# Side-chain preferences of a nanobody designed against the Act acyl carrier protein

The target was the Act minimal polyketide synthase (PKS) acyl carrier protein from Actinomycetes: MNITVDEIRRVIVASAGASESGVSDADFADTTFDALGYESLALMETATAIESEFGVLIPDELLFNARTPRELAELVRSAKEAAAA

The starting binder was a nanobody: EVQLLESGGGEVQPGGSLRLSCAASGFTFSKFLMSWYRQAPGKQREWVSIIISETLRFYAESVKGRFTISRDNAKNTLYLQMSSLRAEDTAVYYCARYNLNPDARGEDGQLYWGQGTLVTVKP

Computed backbone of the complex, before any changes:
């Protein structure tokens, strides 16, 4: 399965609701979670959903270093590939 | 068996540089996420850096801009290039391999550790 920014958007919206930032879909991938209005609790809930849906555990120290949806998608993809090995 | 062997530690003056290496064996190195941790005397072990991909690396705020993590999958080796070293960087540095499979959690958690290499930054 290819983990994309669109998949990350879908999961975070399901877990924490839509961003109220007004950021366009085109800018979403490279906008920080802070600027999107997503706080630590929202990201932790998103990580739980990621574990359930994609079968990969994301430790908190890695989760909070992924500052944008694009970085999180890359982290999840790389972790998923390692877990499948 | 899995082995991680760190090297490259030593004494250095403030502002100096060191390059740490971690030789890995006993597993398919290229398929695992690898990181560096460190433990200063009397302190808890803390995360330093992880390499996610060729384009994505994360660093603890305390080392950002000074340390660079890299890996050479053909040589089964993880590296940490340290520059602008400070006294507070004095620690034993550990190479670590992640196991991110939720179903494969062992008693030791999700990390396999090397033996460590000592870095001393003299005052």
């Amino acid at each position: 399965m290819n983990i994309t920014v669109d998949e990350i958007r879908r999961v975070i919206v399901a877990s924490a609701g839509a961003s109220e930032s007004g950021v366009s879909d085109a800018d979403f991938a490279d906008t920080t979670f802070d600027a999107l209005g997503y706080e630590s609790l929202a990201l932790m809930e998103t990580a739980t959903a990621i574990e359930s849906e994609f079968g990969v555990l994301i430790p908190d120290e890695l989760l909070f270093n992924a500052r944008t949806p694009r970085e999180l998608a890359e982290l999840v993809r790389s972790a998923k590939e390692a877990a499948a090995a | 068996e899995v082995q991680l062997l760190e090297s490259g530690g030593g004494e250095v003056q403030p502002g100096g540089s060191l390059r740490l290496s971690c030789a890995a064996s006993g597993f398919t190195f290229s398929k695992f996420l690898m990181s560096w941790y460190r433990q200063a005397p009397g302190k808890q072990r803390e995360w330093v850096s992880i390499i996610i991909s060729e384009t994505l690396r994360f660093y603890a705020e305390s080392v950002k801009g000074r340390f660079t993590i890299s890996r050479d999958n053909a040589k089964n080796t993880l590296y940490l290039q340290m520059s602008s070293l400070r006294a507070e960087d004095t620690a034993v540095y550990y190479c670590a391999r992640y196991n991110l499979n939720p179903d494969a959690r062992g008693e030791d958690g999700q990390l396999y550790w090397g033996q460590g290499t000592l870095v001393t930054v003299k005052p």

The site combined nonpolar target residues (L57, P59, L62, L75, A79) with acidic ones (E51, E61, E71, E74). The binder's CDR1 lay against the target's C-terminal end, CDR2 spanned target L62 to S78, and CDR3 followed the loop around target L57. Both chains are numbered sequentially, without an antibody numbering scheme. All structures and binding effects were predicted by a model, so experiments might show something different.

## Trial 1

I52→V shortened a residue that touched target L75 and made a backbone hydrogen bond to S78. L100→W enlarged one that lay against target P59 and A79 and paired backbones with L57. The predicted effect was strongly negative. No reliable complex emerged to show which edit was responsible, and the starting design remained the running best.

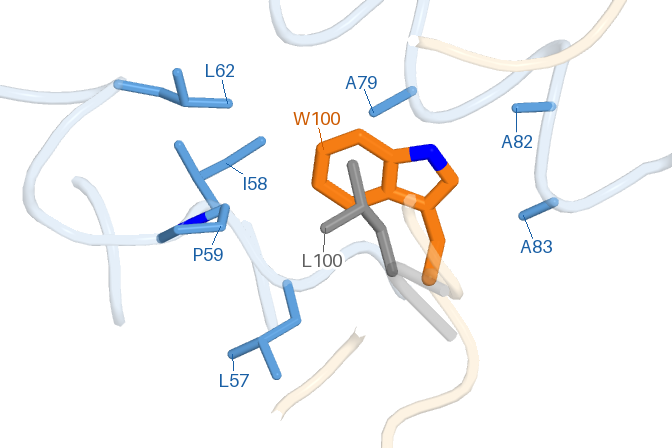
L100→W is shown near target L57, P59, L62 and A79, with the old side chain gray, the new one orange and target residues blue. Here and below, any dashes link polar atoms that lie close in one sampled model; the text goes by what most predictions agree on, which may be fewer bonds.

## Trial 2

L100→W was next paired with Q110→R, at a glutamine resting on target L57. Computed binding fell sharply, and the binder had no dependable placement. Suspicion fell on the tryptophan shared with trial 1, although it had not been tested alone.

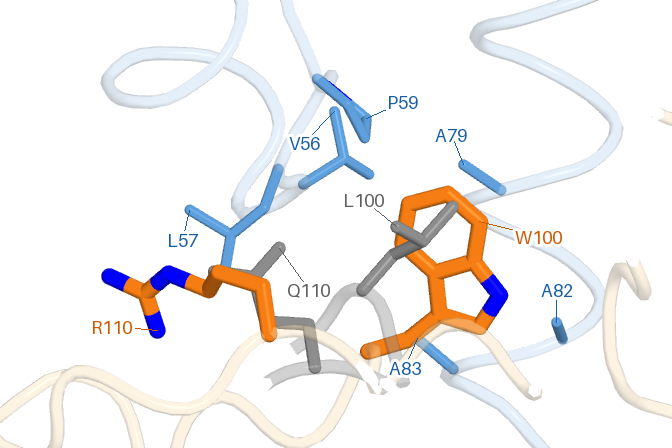
L100→W and Q110→R appear with target L57, P59 and A79.

## Trial 3

Q110→R was combined with F58→L, where the CDR2 ring lay on target N65 and A66. Predicted binding was essentially unchanged, and neither edit was kept. Both new side chains retained their predecessors' partners, while binder W47 gained contact with target E61 and L62. Position 58 apparently did not need an aromatic ring.

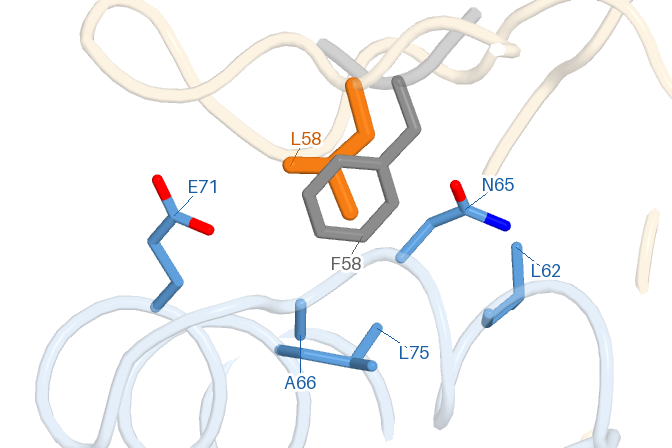
F58→L is drawn beside target N65 and A66.

## Trial 4

F32→I and Y59→W changed residues that grazed target A82 and N65, respectively, while L33→V and I50→F changed residues seated on target A79 and L62. The variant was predicted to bind far more weakly and yielded no credible complex. A ring at position 50 may have crowded target L62, but the four effects could not be separated.

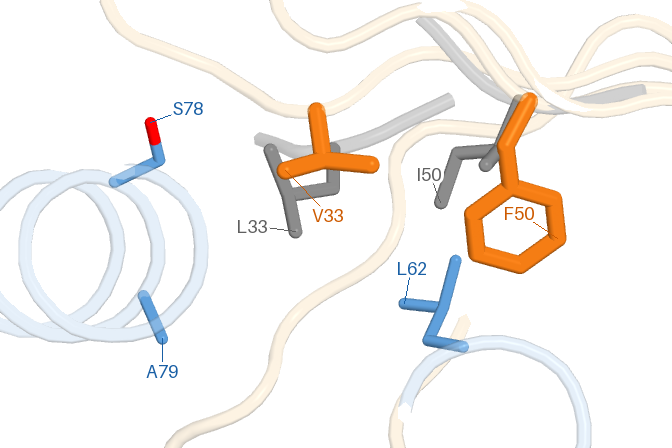
I50→F and L33→V appear with target L62, S78 and A79.

## Trial 5

L100→W returned with N101→L, at an asparagine just within reach of target A83. Computed binding went down. Binder L101 settled on target A83, and W100 reached target I58 and L62 but lost P59 and the backbone bond to L57. Binder P102 and Q110 also lost contacts, suggesting that this version of CDR3 accommodated the larger residues by shifting out of register.

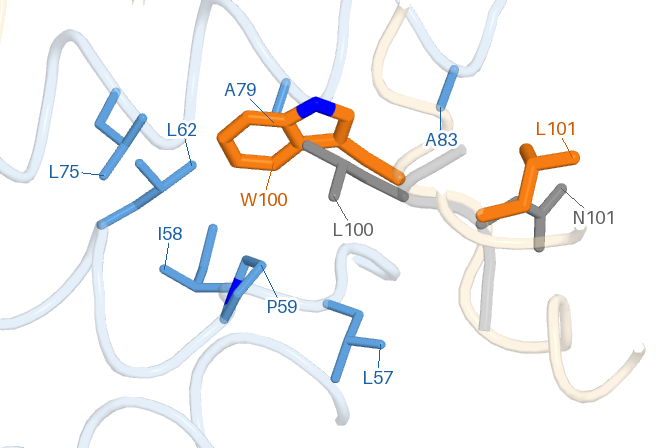
L100→W and N101→L are shown with target L57, I58, L62, A79 and A83.

## Trial 6

I52→V, F58→L and Q110→R together altered the contacts with target L75, with N65 and A66, and with L57. The predicted effect was about neutral, leaving the starting design in place. Binder V52 kept the isoleucine's interactions and added target E74. Binder R110 left the surface and R105 lost its salt bridge to target E51, so those contacts were probably dispensable or offset by gains elsewhere.

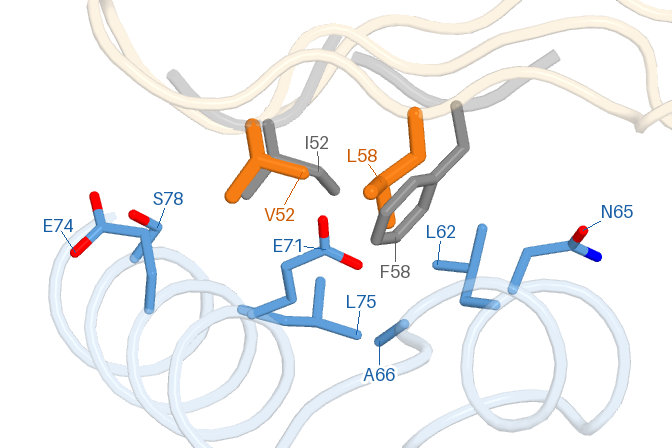
F58→L and I52→V appear with target N65, A66, E74, L75 and S78.

## Trial 7

L33→A trimmed a contact with target A79, P102→K replaced a proline lying on target E51, G55 and V56, and L111→P changed a residue without a regular partner. Predicted binding dropped steeply, and no trustworthy complex was obtained. Moving prolines can reshape a loop, which offered one possible explanation.

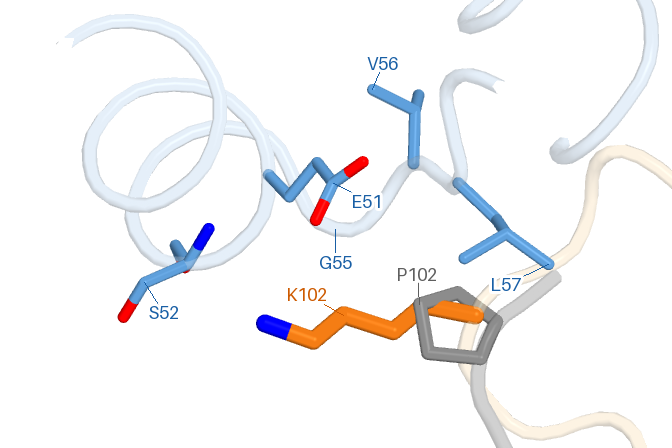
P102→K is drawn near target E51, G55 and V56.

## Trial 8

In CDR2, S53→N replaced a hydrogen-bond partner of target E74, and L56→Y a residue against target E71 and E74. In CDR3, N101→W added bulk near target A83, and R105→L removed the charge paired with target E51. The predicted effect was heavily negative, with the binding geometry unresolved. A disturbed fit around target E74 was a plausible contributor.

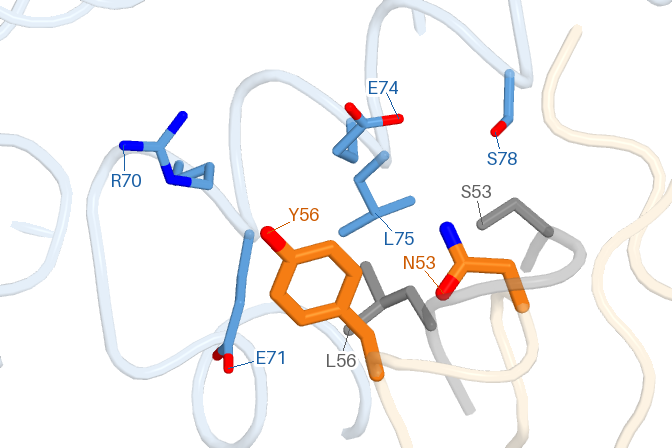
L56→Y and S53→N appear with target E71, E74 and S78.

## Trial 9

F32→H changed a residue skimming target A82, F58→L revisited the contact with target N65 and A66, and G109→Y added a side chain where there had been no lasting contact. Computed binding went up, and the variant became the running best. Binder Y109 lay against target P59 and hydrogen-bonded to E61, while H32 stayed peripheral and L58 kept the existing contacts. Tyrosine offers a ring for proline and a hydroxyl for glutamate, making it the likeliest contributor, although it was not isolated.

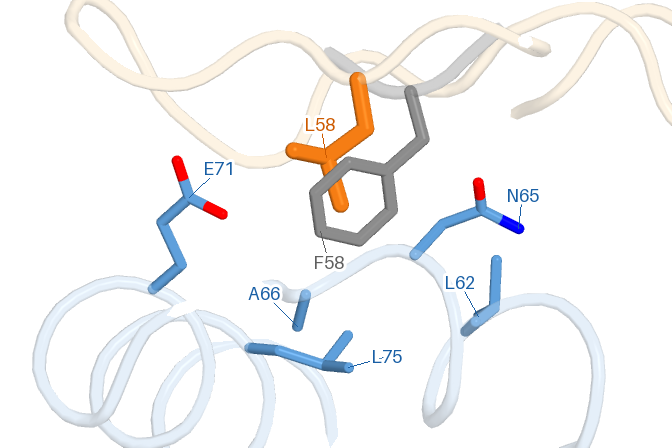
F58→L is shown among target L62, N65 and A66.

## Trial 10

K31→Y altered the contact with target A85, I52→K and S53→R put positive charges at positions touching target E74, and Y109→S removed the ring on target P59. This variant was predicted to bind much more weakly and could not be placed reliably. Despite the nearby acid, long charged side chains may have fitted poorly, particularly against nonpolar target L75.

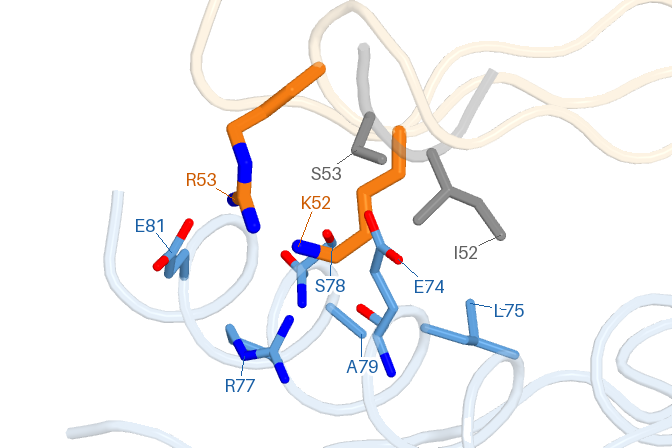
I52→K and S53→R appear near target E74, L75 and S78, with the variant laid onto the earlier design's pose.

## Trial 11

Y98→D, L100→Y and Y109→W changed three residues surrounding target P59, which also touched target L62, A79 and E61, respectively. Computed binding declined greatly, leaving no convincing arrangement to inspect. Aspartate would probably be costly to bury against proline and leucine, though the other edits may also have mattered.

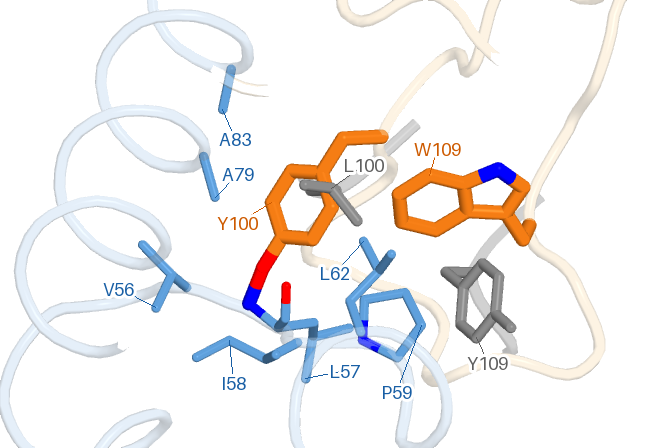
L100→Y and Y109→W are drawn with target L57, P59, L62 and A79.

## Trial 12

I52→V, at a residue against target E74 and L75, accompanied Y59→T, at one that only brushed target N65. The variant was predicted to bind more tightly, and both edits entered the running best. Binder V52 kept both partners and regained the backbone hydrogen bond to target S78, while binder Y109 reached target L57. Because valine had made little difference in trial 6, the gain may have depended on T59 or on the edits retained since.

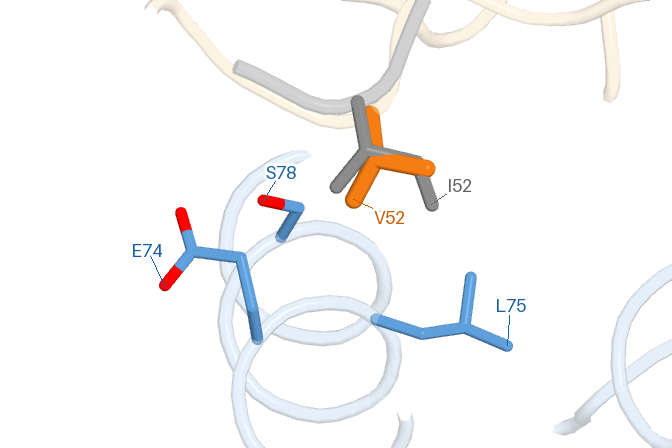
I52→V is shown beside target E74, L75 and S78.

## Trial 13

S35→D and D108→F changed marginal contacts with target L62 and L57. V52→I restored isoleucine against target E74 and L75, and Y98→F removed a hydroxyl beside target P59 and L62. The predicted effect was strongly negative. Neither binder D35 nor F108 held a contact, I52 lost the bond to target S78, and F98 kept its packing. Binder Y37 also lost its hydrogen bond to target E61, perhaps because the new aspartate repelled that acid.

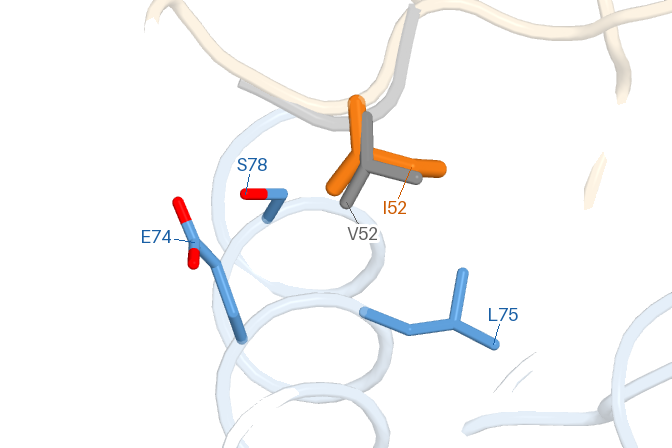
V52→I appears with target E74, L75 and S78.

## Trial 14

L33→P replaced a leucine that by then covered target S78, A79 and A82, and Q110→R changed a residue no longer engaging the target. Computed binding went down markedly. Binder P33 only grazed target S78 and A82, and R110 found no partner. New polar links, from binder Y98 to target E61 and binder R105 to target E51, apparently could not repay the lost packing.

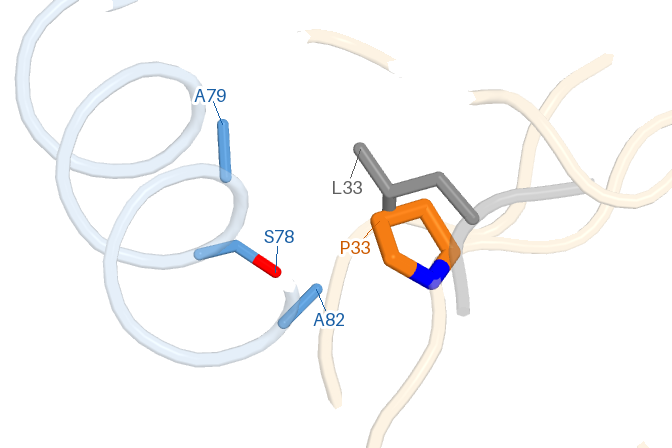
L33→P is drawn with target S78, A79 and A82.

## Trial 15

L33→P and Q110→R were repeated alongside L100→W, at the leucine on target P59 and A79, and P102→A, at a proline now only loosely touching target G55 and L57. The predicted effect was positive, and all four edits joined the running best.

Binder W100 contacted target I58, P59, L62 and A79 while keeping the backbone bond to L57 that had been lost in trial 5. Binder A102 lay against target E51, G55 and V56 and paired backbones with G55. Binder P33 and H32 settled on target S78 and A82, although the hydrogen bonds from binder V52 and Y109 disappeared. Comparison with trial 14 credited the recovery to the edits at 100 and 102 jointly. Alanine has a backbone NH and a flexibility that proline lacks, which may have let the loop seat the tryptophan while staying in register.

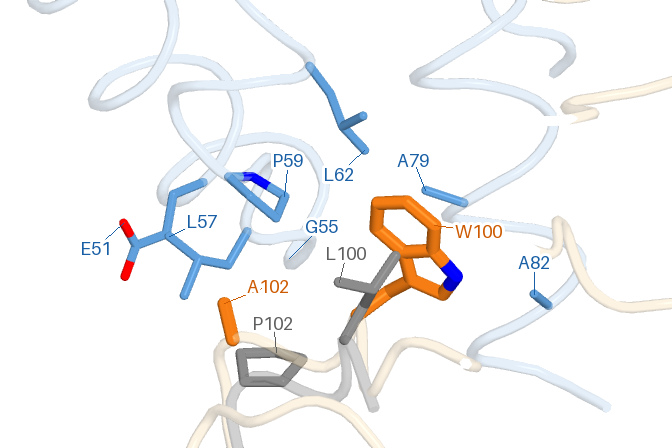
L100→W and P102→A appear with target E51, G55, L57, P59, L62 and A79.

## Trial 16

K31→M changed the contact with target A85, V52→W enlarged the residue on target E74 and L75, T59→N altered a faint contact with target N65, and Y109→W replaced a ring that had become disengaged. Predicted binding was far weaker, with no well-defined complex. Tryptophan may have been too large for the space that valine and isoleucine had occupied.

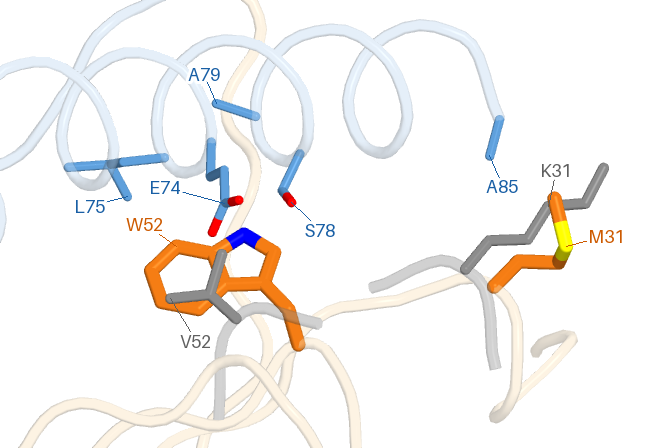
V52→W and K31→M are shown near target E74, L75 and A85.

## Trial 17

K31→I and S53→P replaced the partners of target A85 and E74, while Y98→F changed the ring on target P59 and L62, and Y109→A shortened an unengaged residue. Computed binding fell substantially. Binder F98 held its contacts and A109 made none, but I31 and P53 met the target only lightly, and V52 came away from target E74 and L75. Proline removed the serine's hydrogen bond and may also have distorted CDR2.

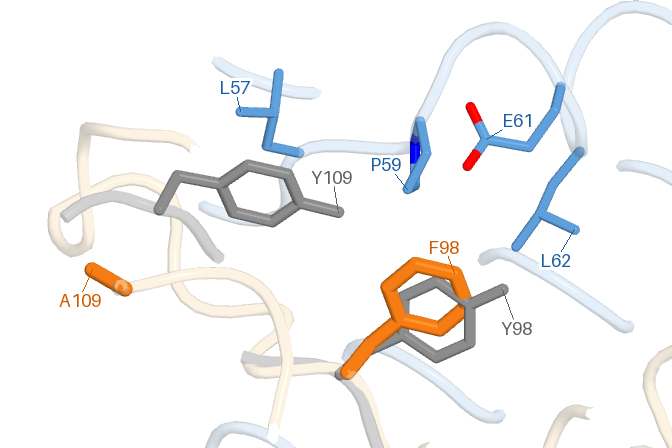
Y98→F and Y109→A appear with target L57, P59, E61 and L62.

## Trial 18

H32→E changed the residue on target A82, W100→Y reduced the ring spanning target I58, P59, L62 and A79, and N101→L replaced a slight contact with target G55. The variant was predicted to bind much more weakly. Binder Y100 kept the backbone bond but no longer reached target I58 or L62, and E32 loosened from target A82. These losses probably outweighed the contact that binder L101 gained with target A83.

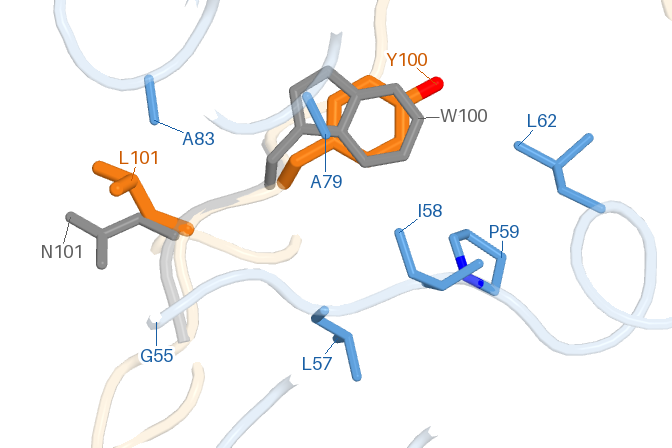
W100→Y and N101→L are drawn with target I58, P59, L62, A79 and A83.

## What the predictions favored

The overall best design came from trial 15 and was predicted to bind far more tightly than the start. It carried F32→H, L33→P, I52→V, F58→L, Y59→T, L100→W, P102→A, G109→Y and Q110→R.

Its sequence was: EVQLLESGGGEVQPGGSLRLSCAASGFTFSKHPMSWYRQAPGKQREWVSIIVSETLRLTAESVKGRFTISRDNAKNTLYLQMSSLRAEDTAVYYCARYNWNADARGEDYRLYWGQGTLVTVKP

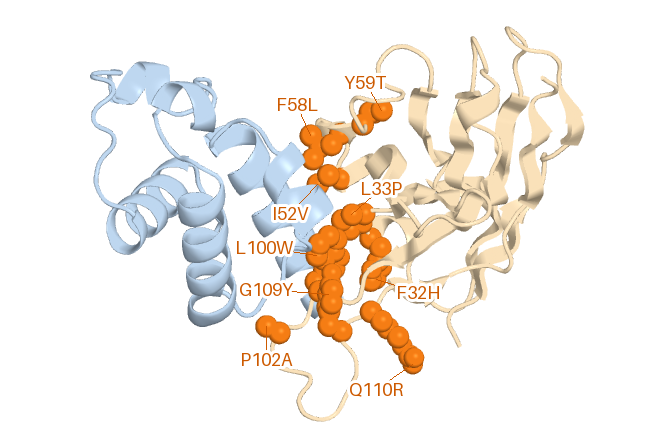
The final complex is shown with the target pale blue, the binder pale orange and side chains that differ from the start as orange spheres.

The predictions favored a CDR3 that paired backbones with target G55 and L57 and covered target I58, P59, L62 and A79. This called for an aromatic ring at binder position 98 and tryptophan at 100 together with alanine at 102. Every variant combining W100 with P102 fared worse, and P33 was tolerated only alongside W100 and A102.

In CDR2, the favored residues were compact: aliphatic I50 and V52 against target L62 and L75, leucines at binder positions 56 and 58, and S53 hydrogen-bonded to target E74. Binder framework residues Y37 and W47 engaged target E61, and binder K31 and H32 covered the target's C-terminal end.

The predictions disfavored variants with bulky or charged residues at binder positions 50 and 52, replacements for S53, acids at 35 or 98, or tyrosine at 100. Because these edits always arrived with others, each warning remains an inference. Overall, close nonpolar packing and backbone pairing appeared to matter more than added charge.